Engineer: The target is alpha-ribazole phosphatase from Pseudomonadota, possibly one domain of it: MPTLIDLIRHGEPVGGHRYRGHRDDPLSEKGWSQMRAAVGEDCPWDRIMSSPLKRCAEFAHELSQRYGRPLQLDERLKEISFGAWEGSTAAEVREREPEAFRRFYEDPVRHTPPGAEPFLDFRDRVIAAWEELLNRHGGEHVLVVAHAGTMRMMIRYVLGMPLETVFRIHVPNAGISRIQVGGEGPRERLQLLFHGANLPA

The starting design is an 81-residue minibinder: GIVDLEELMEKYDRYEVARILLEELKEGNIDEFSEDELARAFQFIFFNGDSNPSEEDKKIKDELFDFMFDNGIDAPFPSMF

Backbone model:
């Protein structure tokens, strides 16, 4: 049986456009609507994995309770930490820290915001969670409720993309991606079946 | 200006798109562009990976960056993360 991993990005959180990272804003009313519309009335998943942050975990919990599927929270699925920038708008950060702001946008892989999580550390923890998921849940169809950064790291890894190109992956709120893993050797068959869609009927 | 950013991104490289976008924004034509169009153009210009600009191209990118953020044309960009 092939392993199917579905990734879904959380819907829009409360508070508008801010750097969040580990800041624990819940889903807005619009965010809830986005998530419910994306999933509809179906639950093809044998189990649910989720970031513990409210914008992911609250929906994951609702889905788990509604369909009786096991739910596991995993700290390694959290979005990249933005450190001192968490809770701020771009304008507020630029006013406060113009040099760090420019350096981040010039090269976010190499230029870590003050107090934030280095991009390579983020990559490593997300891939560790991905590998453990595959090792423990082979032959299952698993839903992972996570963040744009988390999904970019997993998809990049699956596709063999250089890390510097990770932002070429556009990850819409409540967008679903499906990855198939199978074959005889480790990861012999590895395919992204679709990206940024609603759950297929 | 009557400019379709998606059409430009299909036809031109990131630096030519940046130059045209900067000119349109300086003319006050921001309301022609949706937040989604601006976010996609921003990703294409600034976050598209490998970048080895000439000095002139880097100057255009830097000027666009400064203009956008100085004028509050930045609201959707934190939500890319």
């Amino acid at each position: 049986m092939p392993t199917l991993i579905d990734l879904i990005r959380h819907g829009e959180p409360v508070g508008g456009h801010r750097y969040r990272g580990h800041r624990d804003d819940p889903l807005s009313e619009k965010g809830w609507s986005q998530m419910r519309a994306a999933v509809g009335e179906d639950c093809p998943w044998d189990r649910i994995m989720s970031s513990p942050l409210k914008r992911c975990a609250e929906f994951a919990h609702e889905l788990s309770q509604r369909y009786g599927r096991p739910l596991q929270l995993d700290e390694r699925l959290k979005e990249i930490s933005f450190g001192a920038w968490e809770g701020s708008t771009a304008a507020e950060v630029r006013e406060r820290e113009p040099e760090a702001f420019r350096r981040f946008y010039e090269d976010p892989v190499r230029h870590t915001p003050p107090g934030a999580e280095p991009f390579l550390d983020f990559r490593d923890r997300v891939i560790a969670a991905w590998e453990e998921l595959l090792n423990r849940h082979g032959g299952e169809h698993v839903l992972v409720v996570a963040h744009a950064g988390t999904m970019r790291m997993m998809i990049r890894y699956v596709l063999g993309m250089p890390l510097e190109t990770v932002f070429r992956i556009h990850v819409p709120n409540a967008g679903i991606s499906r990855i198939q893993v199978g074959g005889e050797g480790p990861r012999e068959r590895l395919q992204l079946l679709f990206h940024g869609a609603n759950l297929p009927a | 200006g009557i400019v379709d950013l998606e059409e430009l991104m299909e036809k031109y490289d990131r630096y030519e798109v940046a130059r045209i976008l900067l000119e349109e924004l300086k003319e006050g034509n921001i309301d022609e562009f949706s937040e989604d169009e601006l976010a996609r153009a921003f990703q294409f210009i600034f976050f598209n990976g490998d970048s080895n600009p000439s000095e002139e191209d880097k100057k255009i990118k830097d000027e666009l960056f400064d203009f956008m953020f100085d004028n509050g044309i930045d609201a959707p960009f934190p939500s890319m993360f």

How does it sit?

Analyst: Every structure and change in binding here is predicted, not measured. Binder helix 3 lies against target Tyr105 and Phe167, and helix 4 meets target Arg94, Phe101 and Arg102. Helix 5 and the tail run past target His17, ending among aromatic side chains.

Engineer: Binder Phe47, Phe65 and Phe69 cover a patch including target Phe101, Tyr105 and Phe167, while binder Asn48's backbone bonds to target Arg168. Would p.Phe47Ser/p.Asn48Leu/p.Phe65Leu/p.Phe69Tyr help or hurt?

Analyst: Hurt badly, by prediction. No reliable pose emerges, so lost hydrophobic coverage is only a guess.

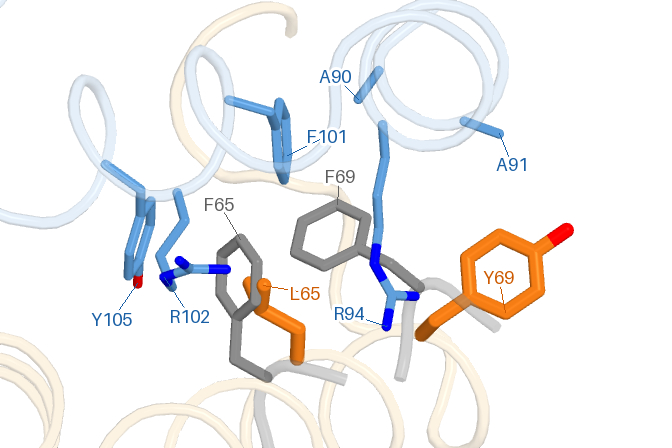
Mutations p.Phe65Leu/p.Phe69Tyr, old side chains gray and new ones orange, with target Arg94, Phe101 and Tyr105 in blue. Here and below, any dashes link polar atoms that lie close in one sampled model; a bond that most other predictions lack is treated as absent in the text.

Engineer: Binder Phe46 grazes target Tyr105, Ala75 grazes target His17, and Ser79 bonds to target Arg9 and His17. With p.Phe46Tyr/p.Phe69Ile/p.Ala75Met/p.Ser79Asp, which way would binding move?

Analyst: Downward, the prediction says. Binder Ile69 touches target Ala91 and Arg94 but misses Phe101, one possible cause.

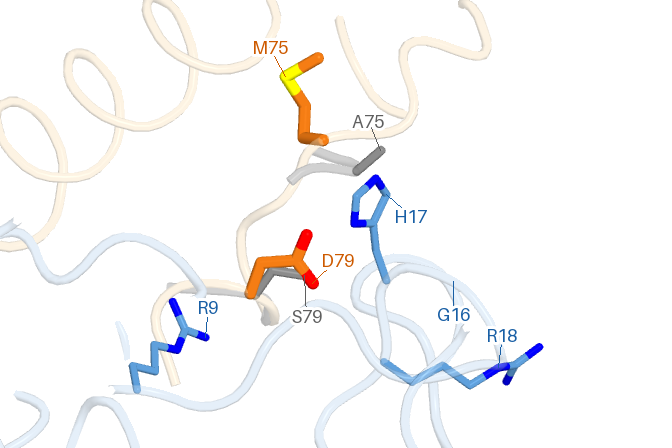
Mutations p.Ser79Asp/p.Ala75Met with target Arg9 and His17.

Engineer: In helix 4, binder Phe69 rests on target Ala90, Arg94 and Phe101. Does p.Phe69Leu alone bind more tightly or more loosely?

Analyst: More tightly, as modelled, and it becomes the incumbent, our best so far. Leucine keeps target Arg94 and Phe101, while helix 3 gains contacts with target Ile169 and His170. The smaller hydrophobic group may let the binder settle better.

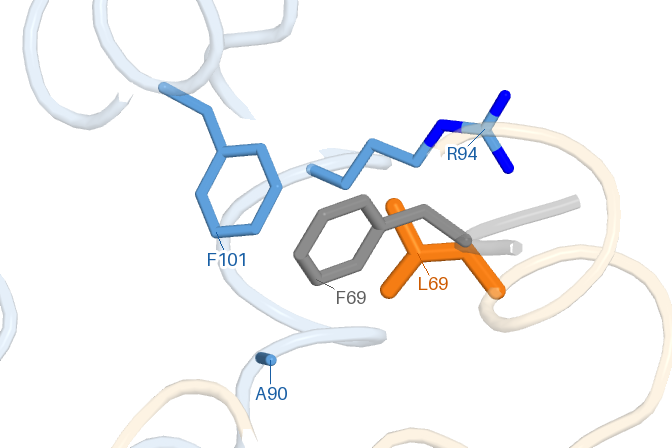
Mutation p.Phe69Leu with target Ala90, Arg94 and Phe101.

Engineer: Binder Gln43 hydrogen-bonds to target Phe167, Ile169 and His170; Phe77, in helix 5, contacts target Ala90, Phe101 and Tyr105. Would p.Gln43Met/p.Phe46Val/p.Phe47Ile/p.Phe77Ile help or hurt?

Analyst: Hurt, with a large predicted loss. Those hydrogen bonds vanish, binder Ile47 loses target Tyr105, and binder Ile77 loses target Phe101. The rings may span this surface better.

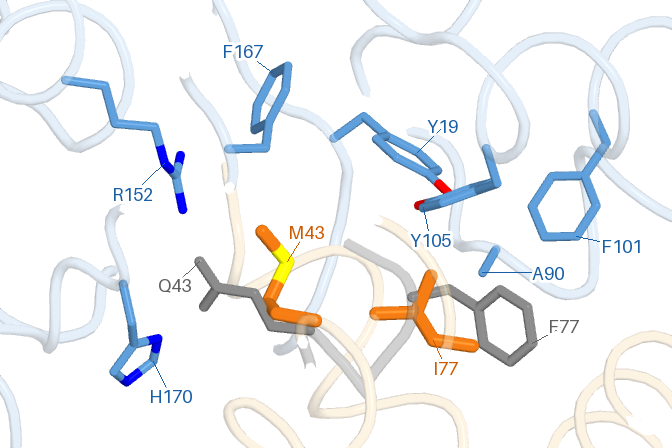
Mutations p.Phe77Ile/p.Gln43Met with target Phe101, Tyr105 and His170.

Engineer: Binder Leu69 sits against target Arg94 and Phe101, and Ala75 against target His17. If the incumbent acquires p.Phe46Met/p.Phe47Leu/p.Leu69Gly/p.Ala75Val, where does binding go?

Analyst: Steeply downward in the prediction, with no dependable placement. Glycine removes a packing side chain and might loosen helix 4.

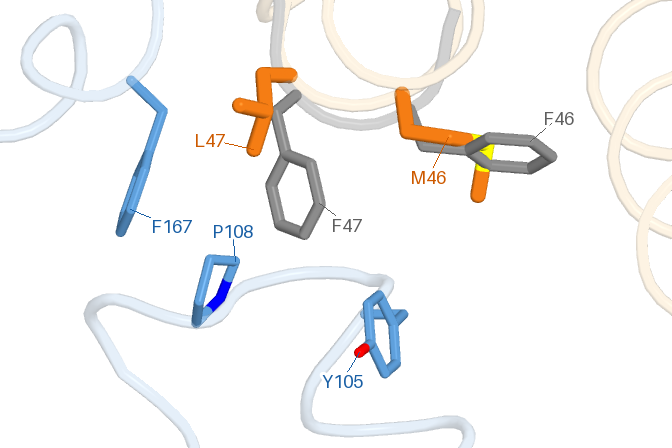
Mutations p.Phe47Leu/p.Phe46Met, laid onto the earlier pose, with target Tyr105, Pro108 and Phe167.

Engineer: Binder Arg40 touches target His170, and Asp70 pairs with target Arg94. Is p.Arg40His/p.Phe47Met/p.Asp70Tyr/p.Phe77Leu tighter or looser?

Analyst: Far looser, as computed. Binder His40 and Met47 keep their partners, but Leu77 loses target Ala90 and a backbone bond to Tyr105. Both salt bridges to target Arg94 also disappear, a plausible cost.

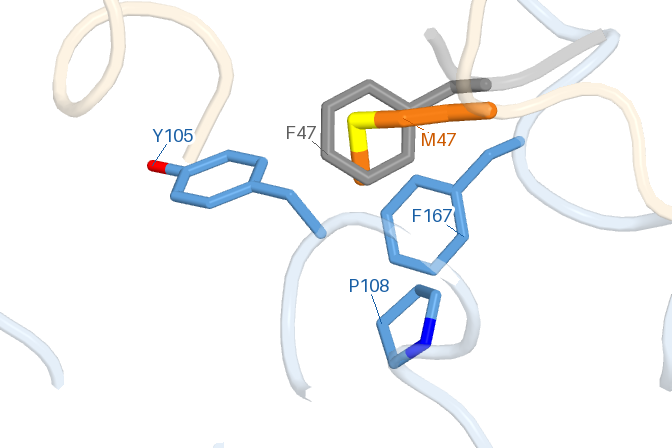
Mutation p.Phe47Met with target Tyr105, Pro108 and Phe167.

Engineer: Binder Asp66, in helix 4, forms salt bridges with target Arg94 and Arg102. Would p.Asp66Gln help or hurt?

Analyst: It is predicted to hurt greatly. Neutral glutamine finds no steady partner, and binder Asp70 loses its bridge too. This isolated change suggests that the target's arginines need a negative charge here.

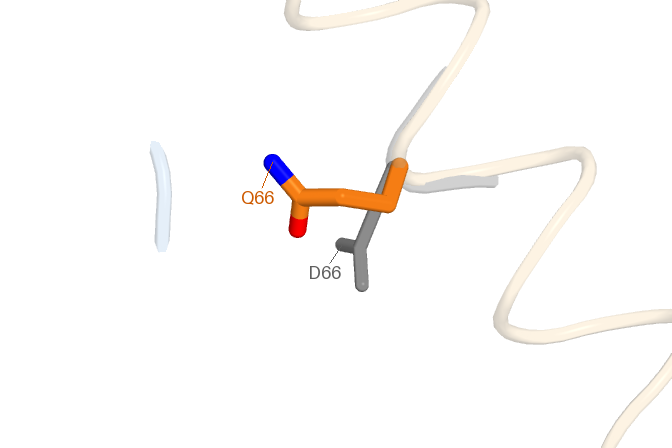
Mutation p.Asp66Gln, with the old binder laid onto the new pose.

Engineer: Binder Pro78 lies on target His17, Arg18 and Tyr19, while binder Arg40 and Gln43 meet target His170. Which way would p.Arg40Lys/p.Gln43Leu/p.Phe46Asn/p.Pro78Thr move binding?

Analyst: Upward, by prediction, and all four carry forward. Binder Lys40, Leu43 and Thr78 retain those packing partners, and Asn46 hydrogen-bonds to target Tyr105's backbone. Trading a glancing contact for a bond may help, though this trial cannot assign credit.

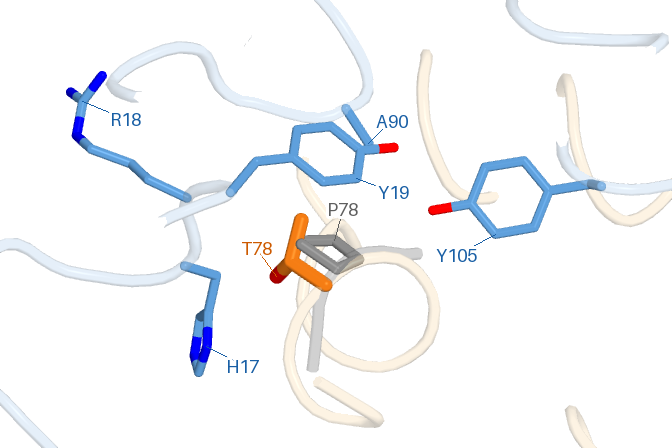
Mutation p.Pro78Thr with target His17, Arg18 and Tyr19.

Engineer: Binder loop residue Asn48 now only brushes target Arg168. Is p.Asn48Gly tighter or looser?

Analyst: Neither; predicted binding is similar, so the incumbent stays. Glycine brushes the same residue, which gains a bond to binder Phe47's backbone. The asparagine side chain seems dispensable.

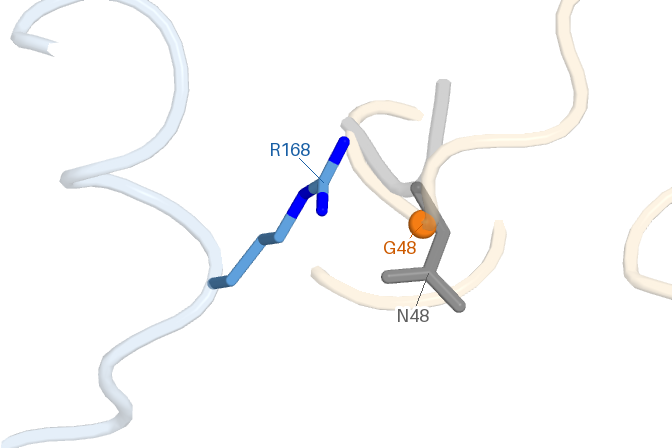
Mutation p.Asn48Gly with target Arg168.

Engineer: The binder's terminal Phe81 nestles against target Phe82, Phe104 and Phe167. Would p.Asn46Tyr/p.Phe77Trp/p.Thr78Tyr/p.Phe81Trp help or hurt?

Analyst: Hurt severely, as modelled. Yet binder Tyr78 and Trp81 reach additional target residues, including Thr89 and Phe119 respectively. The contacts don't explain the loss; crowding by four larger side chains is possible.

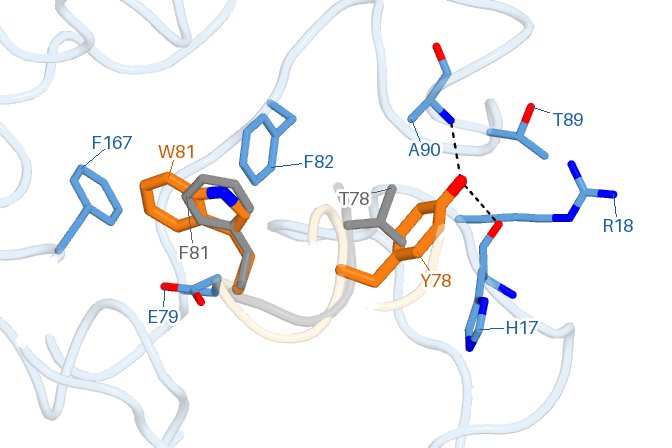
Mutations p.Phe81Trp/p.Thr78Tyr with target His17, Phe82 and Phe167.

Engineer: Binder Met80, in the tail, touches target Phe167 and bonds through its backbone to target Arg152. Where would p.Met80Val take binding?

Analyst: Probably nowhere; the prediction stays flat and methionine remains. Valine keeps the bond and drops the packing, suggesting that the backbone matters more here.

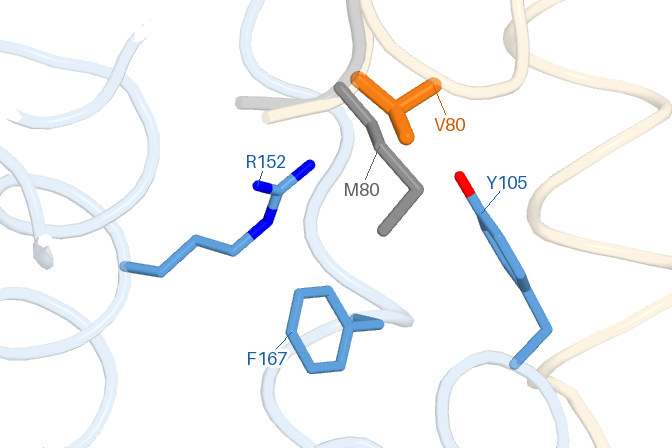
Mutation p.Met80Val with target Tyr105, Arg152 and Phe167.

Engineer: Binder Leu69 now contacts target Ala90, Ala91, Arg94 and Phe101, and Phe47 covers target Pro108 and Phe167. Is p.Asn46Phe/p.Phe47Met/p.Leu69Ala/p.Thr78Pro tighter or looser?

Analyst: Much looser, by prediction. Binder Ala69 retains only target Arg94, while binder Asp66 loses its salt bridge and position 46 its hydrogen bond. Alanine may be too small, but it isn't tested alone.

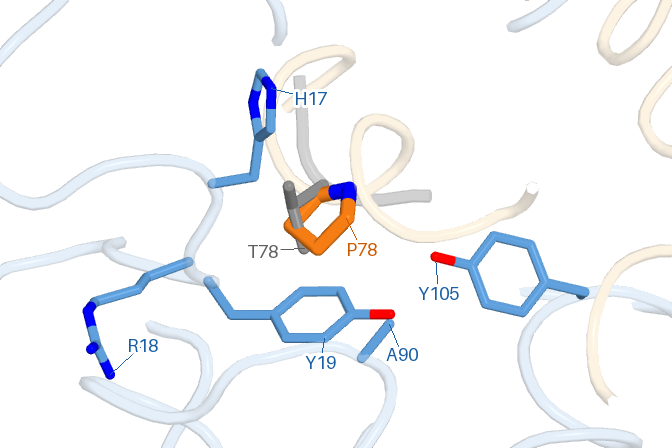
Mutation p.Thr78Pro with target His17, Arg18 and Tyr19.

Engineer: Binder Asp66 and Asp70 pair with target Arg94, and Phe81 sits among the target's rings. Would p.Asn46Leu/p.Asp66Tyr/p.Asp70Asn/p.Phe81Arg help or hurt?

Analyst: Hurt heavily, as computed, leaving the pose uncertain. Removing both acids and putting charge into an aromatic pocket could each contribute.

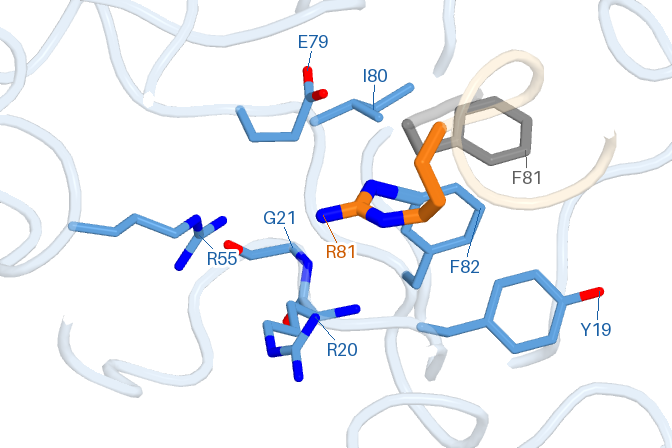
Mutation p.Phe81Arg with target Tyr19, Glu79 and Phe82.

Engineer: Binder Gly1 and Glu27 have no steady target contact, and Asp74 skims target His17 and Thr89 through Ala91. With p.Gly1Ser/p.Glu27Ala/p.Asp74Asn/p.Met80Ile, which way does binding move?

Analyst: Upward in the prediction, making this the incumbent. Binder Asn74 bonds to target Ala91's backbone, and Ile80 keeps the bond to target Arg152. Binder Phe47 and Phe81 regain target Tyr105. The new bond or the repacking may help, but no mutation is isolated.

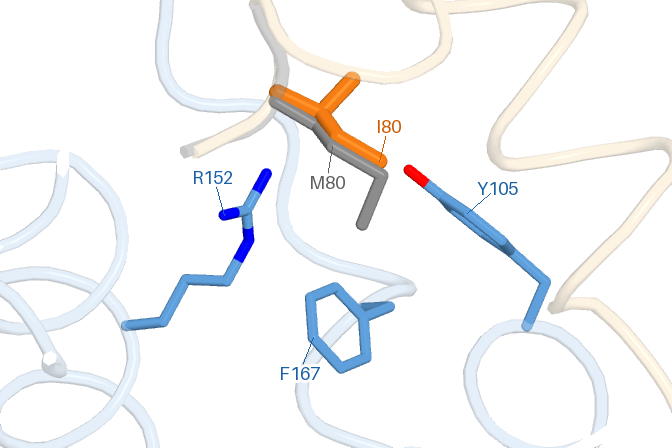
Mutation p.Met80Ile with target Tyr105, Arg152 and Phe167.

Engineer: Binder Thr78 leans on target Arg18 and Tyr19. Is reverting it alone, p.Thr78Pro, tighter or looser?

Analyst: Looser, as modelled, although proline adds contact with target His17. Contacts don't account for that; perhaps threonine suits helix 5's backbone better.

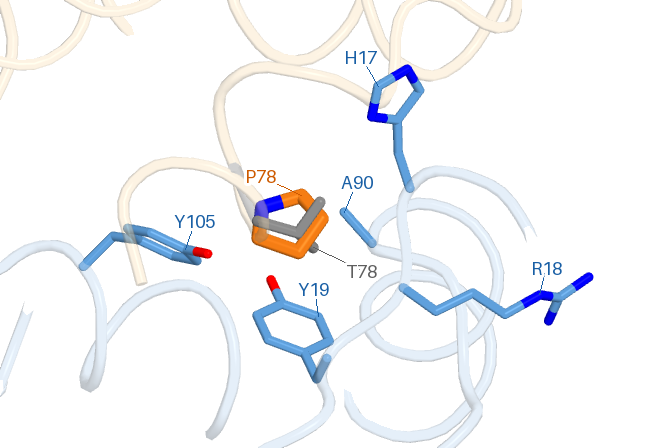
Mutation p.Thr78Pro with target His17, Arg18 and Tyr19.

Engineer: Binder Phe81 now meets target Phe82, Phe104, Tyr105 and Phe167. Would p.Phe81Asp help or hurt?

Analyst: Hurt sharply, the prediction says, and no trustworthy pose remains. A small charged group presumably cannot replace a ring in this hydrophobic pocket.

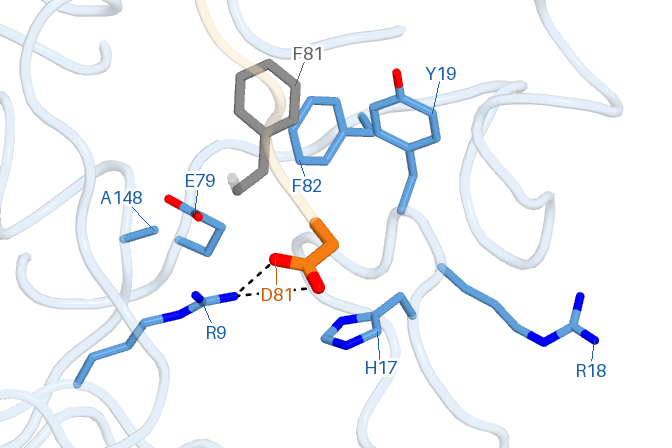
Mutation p.Phe81Asp with target Arg9, Tyr19 and Phe82.

Engineer: Binder Lys40 touches target His170, Asn46 bonds to target Tyr105, Ala75 meets target His17, and binder Asp62 lacks a steady partner. Where would p.Lys40Arg/p.Asn46Tyr/p.Asp62Asn/p.Ala75Gly move binding?

Analyst: Predicted binding stays about level, so the incumbent holds. Binder Tyr46 loses the hydrogen bond, while Phe65 gains target Phe101, Arg102 and Tyr105, possibly compensating.

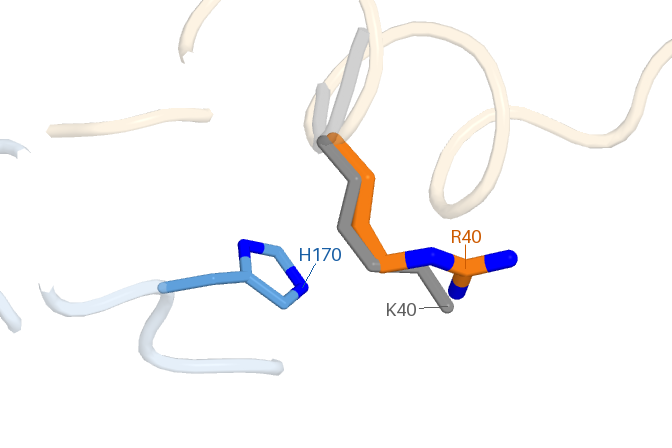
Mutation p.Lys40Arg with target His170.

Engineer: Which design is best overall?

Analyst: This one, predicted to bind far better than the start: SIVDLEELMEKYDRYEVARILLEELKAGNIDEFSEDELAKAFLFINFNGDSNPSEEDKKIKDELFDFMLDNGINAPFTSIF

It carries p.Gly1Ser/p.Glu27Ala/p.Arg40Lys/p.Gln43Leu/p.Phe46Asn/p.Phe69Leu/p.Asp74Asn/p.Pro78Thr/p.Met80Ile, and its interface is modelled with confidence.

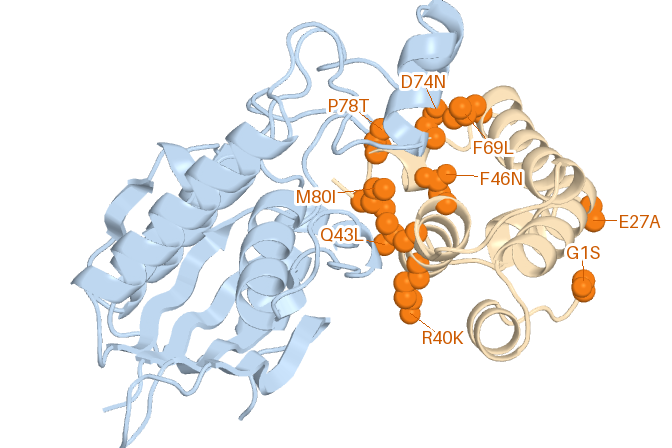
The final complex, target pale blue and binder pale orange, with side chains that differ from the start as orange spheres.

Engineer: What does this target want from a binder?

Analyst: Judging by single mutations, the predictions favor an acid at binder position 66 facing target Arg94, and phenylalanine at 81 in the aromatic pocket. They also prefer leucine over phenylalanine at 69 and threonine over proline at 78.

Less certainly, since the evidence comes from combined mutations, they favor keeping binder Phe47 and Phe77 around target Tyr105, a second acid at binder 70, and asparagines at 46 and 74 reaching the target's backbone. Binder positions 48 and 80 tolerate some change.

They argue against neutralizing binder Asp66, putting charge at 81, shrinking 69 to alanine or glycine, or enlarging several interface side chains together.